The target is ferredoxin from Streptomyces.

Target sequence: MIPHDVLAVLALPCFSDLSADQVRGAVCVWGDERLTADSAVDLGEQAGPEGHWWPRSCRQHAAERAHRGLFEHAPSCEQCTDAAERCEASLVLYRLVREGRR

Starting binder sequence: HLEIMIEEAIEFLESLKKSKSMSKDNLRQINKMLNRLIKAAEGNESIKMMLIDMLVDLDEFYDNIEEASIEEFIELLESFMEELEEILEMLRN

The two are predicted to dock like this:
Amino acid sequence: MIPHDVLAVLALPCFSDLSADQVRGAVCVWGDERLTADSAVDLGEQAGPEGHWWPRSCRQHAAERAHRGLFEHAPSCEQCTDAAERCEASLVLYRLVREGRR
Amino acid sequence: HLEIMIEEAIEFLESLKKSKSMSKDNLRQINKMLNRLIKAAEGNESIKMMLIDMLVDLDEFYDNIEEASIEEFIELLESFMEELEEILEMLRN
């Protein structure tokens, strides 16, 4: 499961901008790619004023978003720059980037 | 500033290569070093991208450390030093 603070960094599209297939998880939320169980990255069930939706993405788009998230997160995170331990958000982002390298 | 930090980073990596000390603590120090370089590189997207790619490679090595050989560690360090030298050349030109 991807934490909420990581989802904020990935910048999920607004529900109103999504097709029905993207809302139900059949198509990548950041593109046109039809998803299979083997190819999909599960971004987790979302609940909002319009109901529940199940965003998923292809590995390539998830990796691109995670890479951009690291671009924004790393310079602003004191745990990443000052502490000896790696922060939980960055570990999730690294994993998403590496999964897209396959 | 950034140039000096990169020179110091190369010296640090060289010292780790000479000591052949493959430890989680040394990997954490490399991670901290790279994050500090990324912060100092704010405003230079191409340099930040190169540094972030190094962080991803380090994270992969960290996750596989139990299966890693000292030769693989040295190769990682040499790769990082080569990339840092490229960044230095970019800054000087």
């Amino acid at each position: 499961m991807i934490p909420h603070d990581v989802l904020a960094v990935l910048a999920l599209p607004c529900f109103s901008d999504l097709s029905a297939d993207q809302v139900r998880g059949a198509v990548c939320v950041w593109g046109d790619e039809r998803l299979t169980a083997d190819s999909a990255v599960d971004l987790g069930e979302q609940a909002g004023p319009e109901g529940h939706w199940w965003p998923r993405s292809c590995r390539q788009h998830a990796a691109e978003r995670a890479h951009r998230g690291l671009f924004e997160h790393a310079p602003s995170c004191e745990q990443c720059t000052d502490a000896a331990e790696r922060c939980e958000a960055s570990l999730v982002l690294y994993r998403l980037v590496r999964e897209g390298r396959r | 500033h950034l140039e000096i930090m990169i020179e110091e980073a190369i010296e640090f990596l060289e010292s780790l290569k000479k000591s052949k000390s493959m430890s989680k603590d040394n990997l954490r120090q490399i991670n901290k070093m790279l994050n500090r370089l990324i912060k100092a590189a704010e405003g230079n997207e191409s340099i930040k991208m190169m540094l972030i790619d190094m962080l991803v490679d380090l994270d992969e090595f960290y996750d596989n450390i139990e299966e890693a050989s000292i030769e693989e560690f040295i190769e990682l360090l040499e790769s990082f030093m080569e990339e840092l030298e490229e960044i230095l050349e970019m800054l000087r030109n």

All structures and outcomes here are computed predictions, and none comes from a binding experiment.

## Round 1: N31S

The starting design, the first parent, has no reliably modelled position on the target, so N31 in its helix 2 has no known partners. What does shortening it to serine do?

Result: Predicted affinity is essentially unchanged, and the parent stays. The model still cannot place the binder, so this says little about the position.

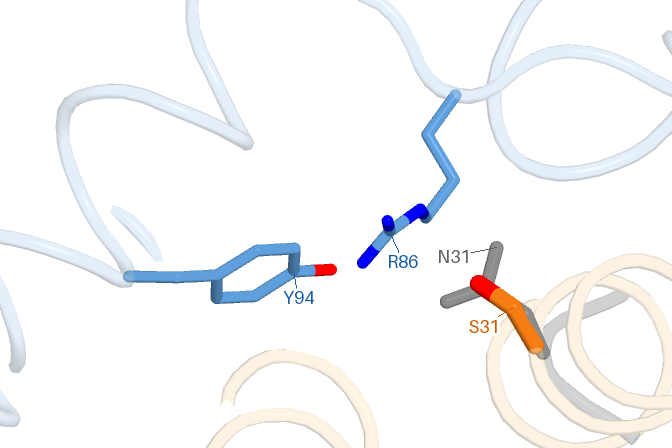
N31S near target R86 and Y94, with the old side chain gray, the new one orange and target residues blue. Dashes in these pictures mark polar contacts in a single prediction; the text counts only contacts that most of the models share.

## Round 2: R28L

Binder R28, also in helix 2, likewise has no assignable contacts. What happens when leucine replaces it?

Result: The predicted effect is positive, and this becomes the parent. The binder now settles on the target, with L28 against loop residues A84, E85 and R86. Removing a long, positive side chain may ease repulsion from target R86.

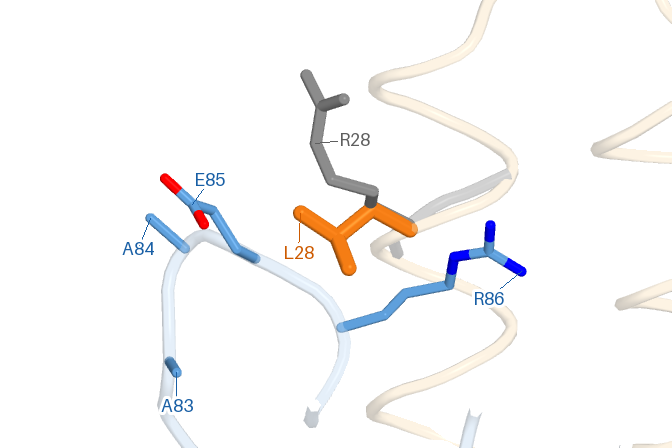
R28L with target A83, A84, E85 and R86.

## Round 3: K32R and M49S

Binder K32 in helix 2 rests on target A83 and hydrogen-bonds to its backbone, while M49 in helix 3 touches target H67. How do arginine at 32 and serine at 49 fare together?

Result: The pair scores above the parent and is carried forward. R32 keeps the backbone bond and lies against target T81 and D82, S49 meets target F71, and binder L28 loses touch with E85. Arginine's broad tip or serine's small size could improve the fit, but their contributions cannot be separated.

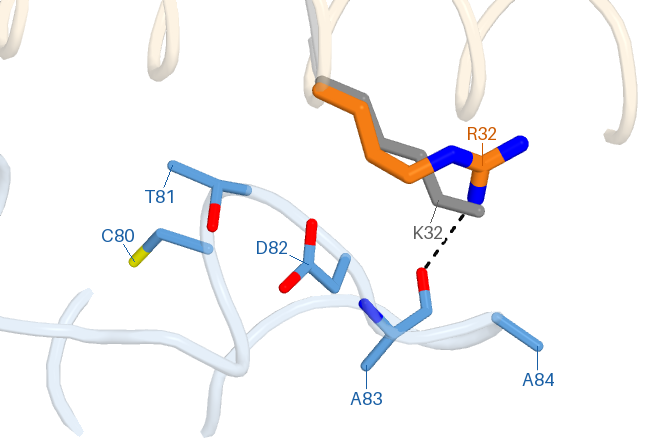
K32R beside the target stretch from C80 to A84.

## Round 4: I52V

Binder I52 in helix 3 sits against target H67, L70 and F71. Does valine, one carbon smaller, change the prediction?

Result: This design is expected to be a stronger binder and becomes the parent. V52 keeps the same partners. Elsewhere, binder N31 gains a hydrogen bond to target Y94, while binder I38 leaves target P75 and binder K48 loses its bond to the F71 backbone. Valine probably suits this largely nonpolar patch with less crowding, letting the helices reseat.

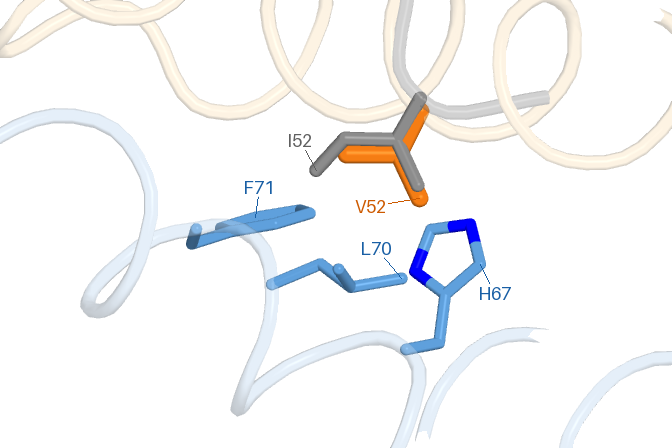
I52V with target H67, L70 and F71.

## Round 5: R36Q and L58A

Binder R36 in helix 2 touches target T81, hydrogen-bonds to its backbone and forms a salt bridge with D82. Binder L58 in helix 3 makes no lasting target contact. What follows from glutamine at 36 and alanine at 58?

Result: Predicted affinity is much lower, so the parent stays. Q36 retains the T81 contacts but, being neutral, loses the salt bridge. A58 remains off the target, and binder D59 comes against target R86. Either the lost charge or weakened packing within the binder could be responsible.

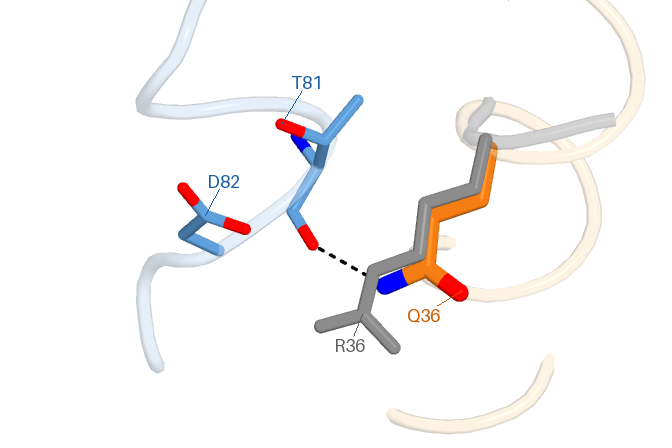
R36Q with target T81 and D82.

## Round 6: R36E and D53A

Binder R36 engages target T81 and D82, and D53 in helix 3 hydrogen-bonds to target H67. What if 36 becomes glutamate and 53 becomes alanine?

Result: The design scores far below the parent and is dropped. The model no longer finds a dependable binding arrangement. Glutamate would put negative charge beside target D82, and alanine cannot supply the side-chain bond to H67, so either or both may be the cause.

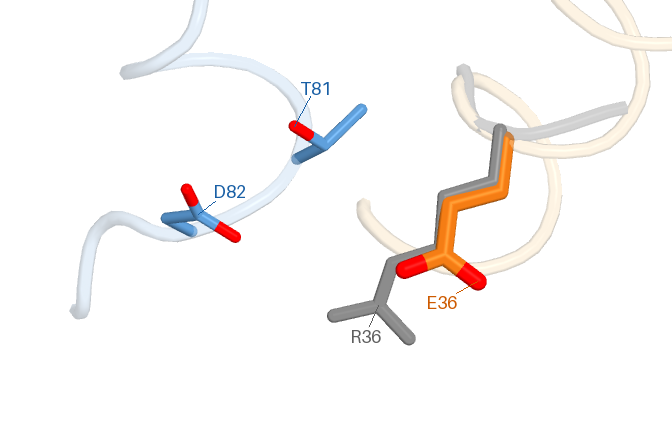
R36E with target T81 and D82.

## Round 7: R32I

Binder R32 lies along target T81 and D82 and hydrogen-bonds to the A83 backbone. How does nonpolar isoleucine compare?

Result: The predicted effect is about neutral, and R32 stays. I32 touches only T81, while binder L28 picks up target A84 and E85. The arginine's hydrogen bond seems dispensable, perhaps because the added packing nearby compensates.

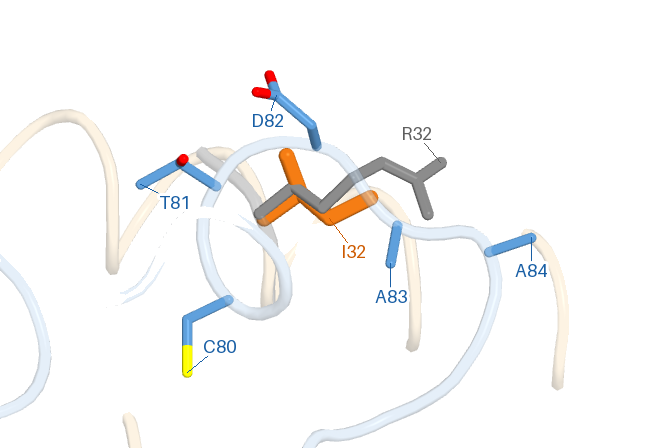
R32I beside target residues C80 to A84.

## Round 8: E11R, E45D and L91I

Binder E45 in helix 3 touches target F71, whereas the binder's E11 in helix 1 and L91 in helix 4 have no persistent target partners. What comes of arginine at 11, aspartate at 45 and isoleucine at 91?

Result: Predicted affinity is higher, and all three edits enter the parent. D45 stays against F71 and adds a salt bridge with target R68, while R11 and I91 remain off the interface. The shorter acid may place its charge better, though no round tests it alone.

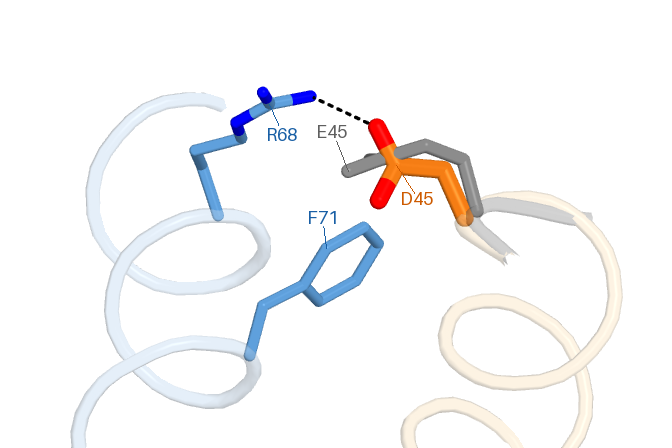
E45D with target R68 and F71.

## Round 9: L55W and E60Q

In binder helix 3, L55 rests on target Y94 and E60 on target R98. How do a large tryptophan and a neutral glutamine fare in their places?

Result: The predicted effect is strongly negative, and the parent is kept. The binder can no longer be placed with confidence. Tryptophan may be too bulky beside Y94, and glutamine gives up a negative charge near target R98 and R101. The pairing leaves open which matters more.

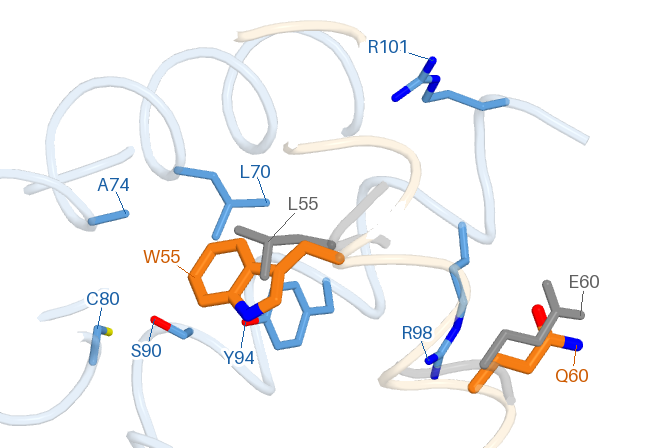
L55W and E60Q with target L70, A74, C80, S90, Y94, R98 and R101.

## Round 10: L28A

Binder L28 now leans on target R86. What does trimming it to alanine do?

Result: The alanine design scores above the parent and replaces it. A28 only grazes target A84. Binder N31 now lies against R86, while binder D63 loses its salt bridge to that residue. Since leucine improves on arginine and alanine on leucine, this position probably benefits from leaving room for the target loop.

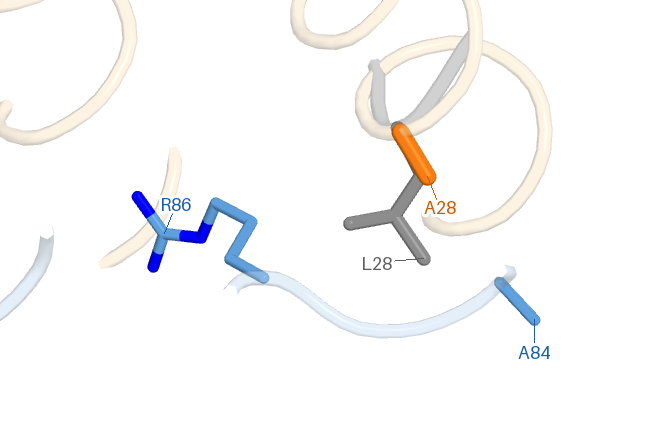
L28A with target A84 and R86.

## Round 11: N31Q, R36Q and L58A

Binder N31 touches target R86 and hydrogen-bonds to Y94, R36 engages target T81 and D82, and L58 is off the interface. What happens with glutamine at both 31 and 36 and alanine at 58?

Result: This combination is expected to be a weaker binder and is set aside. Q31 hydrogen-bonds to R86 and rests on Y94 instead. Q36 keeps T81 but loses the D82 salt bridge, and A58 still has no target partner.

Elsewhere, binder A28 reaches target R86, binder E60 forms a salt bridge with target R101, and binder R32 leaves D82 while gaining a bond to the A84 backbone. These new contacts apparently do not offset the costs, which cannot be assigned to one edit here.

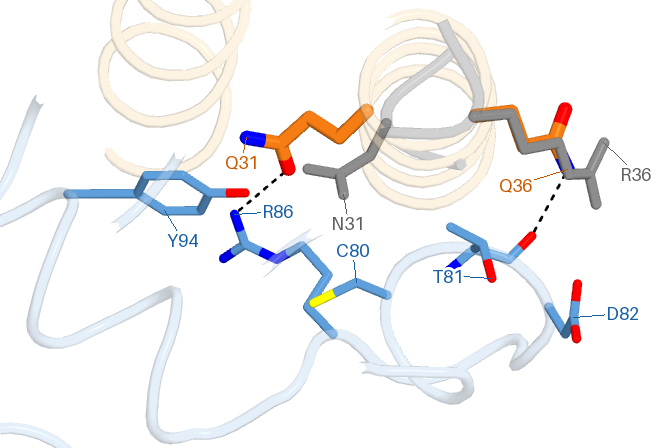
N31Q and R36Q with target C80, T81, D82, R86 and Y94.

## Round 12: N31Q

Binder N31 sits against target R86 and bonds to Y94. On its own, what does glutamine, the same amide on a longer chain, do?

Result: Predicted affinity is lower, so N31 stays. Q31 keeps both interactions, and binder D63 regains its salt bridge with R86. The contacts do not explain the decline, although a longer chain may be harder to hold in place.

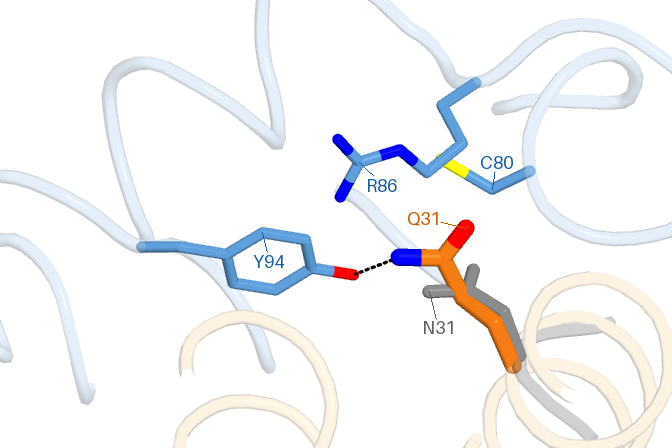
N31Q with target C80, R86 and Y94.

## Round 13: Q29E

Binder Q29 in helix 2 has no regular target partner. Does giving it a negative charge matter?

Result: The design scores about level with the parent, which is retained. E29 also stays clear of the target. Binder R36 loses its salt bridge with target D82, suggesting that this bridge is not essential.

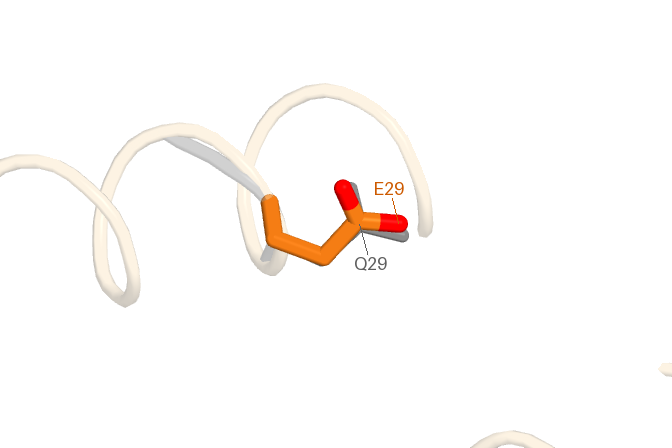
Q29E, with no target residue close enough to be drawn.

## Round 14: K20E

Binder K20 lies in a loop and makes no sustained target contact. What does reversing its charge do?

Result: Predicted affinity hardly moves, and the parent stays. E20 has no target partner either, so the charge is probably too remote to matter.

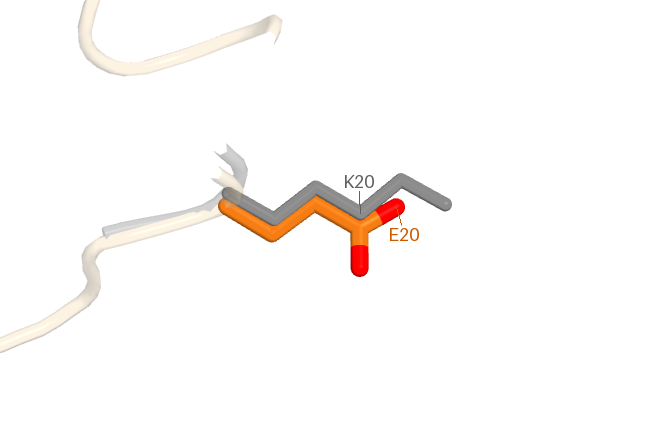
K20E, with no target residue near enough to show.

## Round 15: L58A

Binder L58 in helix 3 has no stable contact with the target. What happens when alanine replaces it as the only edit?

Result: The design is expected to be a much weaker binder, and L58 stays. A58 is also off the interface, yet binder N31 loses both target R86 and Y94, while binder D63 regains its bridge to R86. Leucine probably supports the packing that aligns the binding helices.

This edit could account for the declines in rounds 5 and 11 without any cost from R36Q. The smaller decline in round 11 suggests that the effects do not simply add.

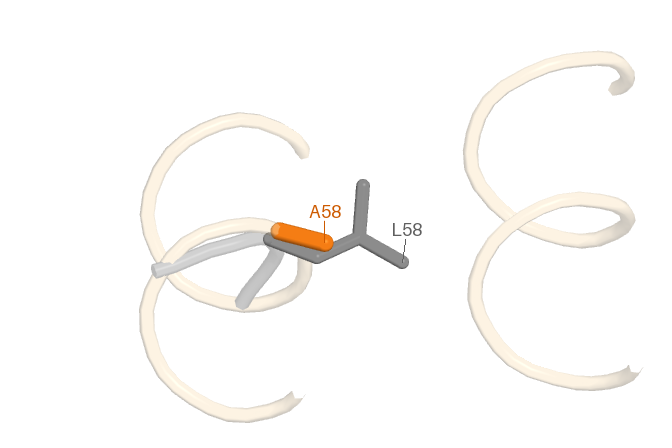
L58A, with no target residue within drawing range.

## Round 16: E75S

Binder E75 in helix 4 makes no consistent target contact. How does a small, neutral serine compare?

Result: The predicted effect is negligible, and the parent is kept. S75 likewise stays off the target, consistent with a tolerant position outside the interface.

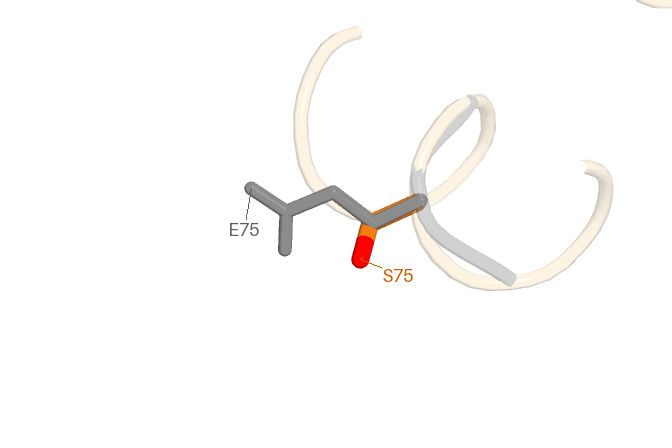
E75S, with no target residue close enough to appear.

## What the target wants

The best design is the parent from round 10, carrying E11R, R28A, K32R, E45D, M49S, I52V and L91I. It scores far above the start, and its interface is modelled with confidence.

Final binder sequence: HLEIMIEEAIRFLESLKKSKSMSKDNLAQINRMLNRLIKAAEGNDSIKSMLVDMLVDLDEFYDNIEEASIEEFIELLESFMEELEEILEMIRN

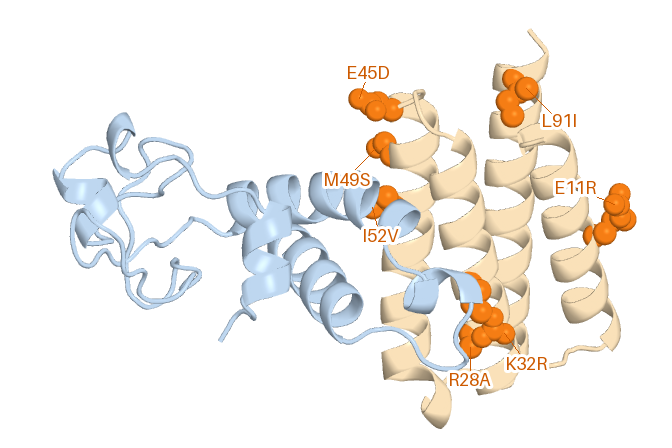
The whole final complex, with the target pale blue, the binder pale orange and side chains that differ from the start as orange spheres.

Binder helices 2 and 3 carry the interface. On helix 2, the predictions favor a small residue at 28 and asparagine over glutamine at 31, facing target R86 and Y94. Position 32 accepts arginine or isoleucine beside target T81. The best design keeps R36 near target D82, though its value is never isolated, while binder N35, I38 and K39 cover the region around target A74, P75 and C80.

On helix 3, the predictions favor modest nonpolar side chains: V52 against target H67, L70 and F71, with L55 on Y94 and V56 by V97. Binder K48 and S49 also meet F71, and D53 hydrogen-bonds to H67. Acids complement the target's arginines, with D45 at R68, D57 at R101, D59 at R86 and R98, and E60 and D63 at R98. Binder Y62 also rests on R86. Several of these positions are never varied, or varied only in combination.

The predictions argue against bulk at binder 28, lengthening 31, and the pairs R36E with D53A and L55W with E60Q. They tolerate the edits tried at 20, 29 and 75, but strongly favor leucine over alanine at 58, even though it makes no steady contact with the target.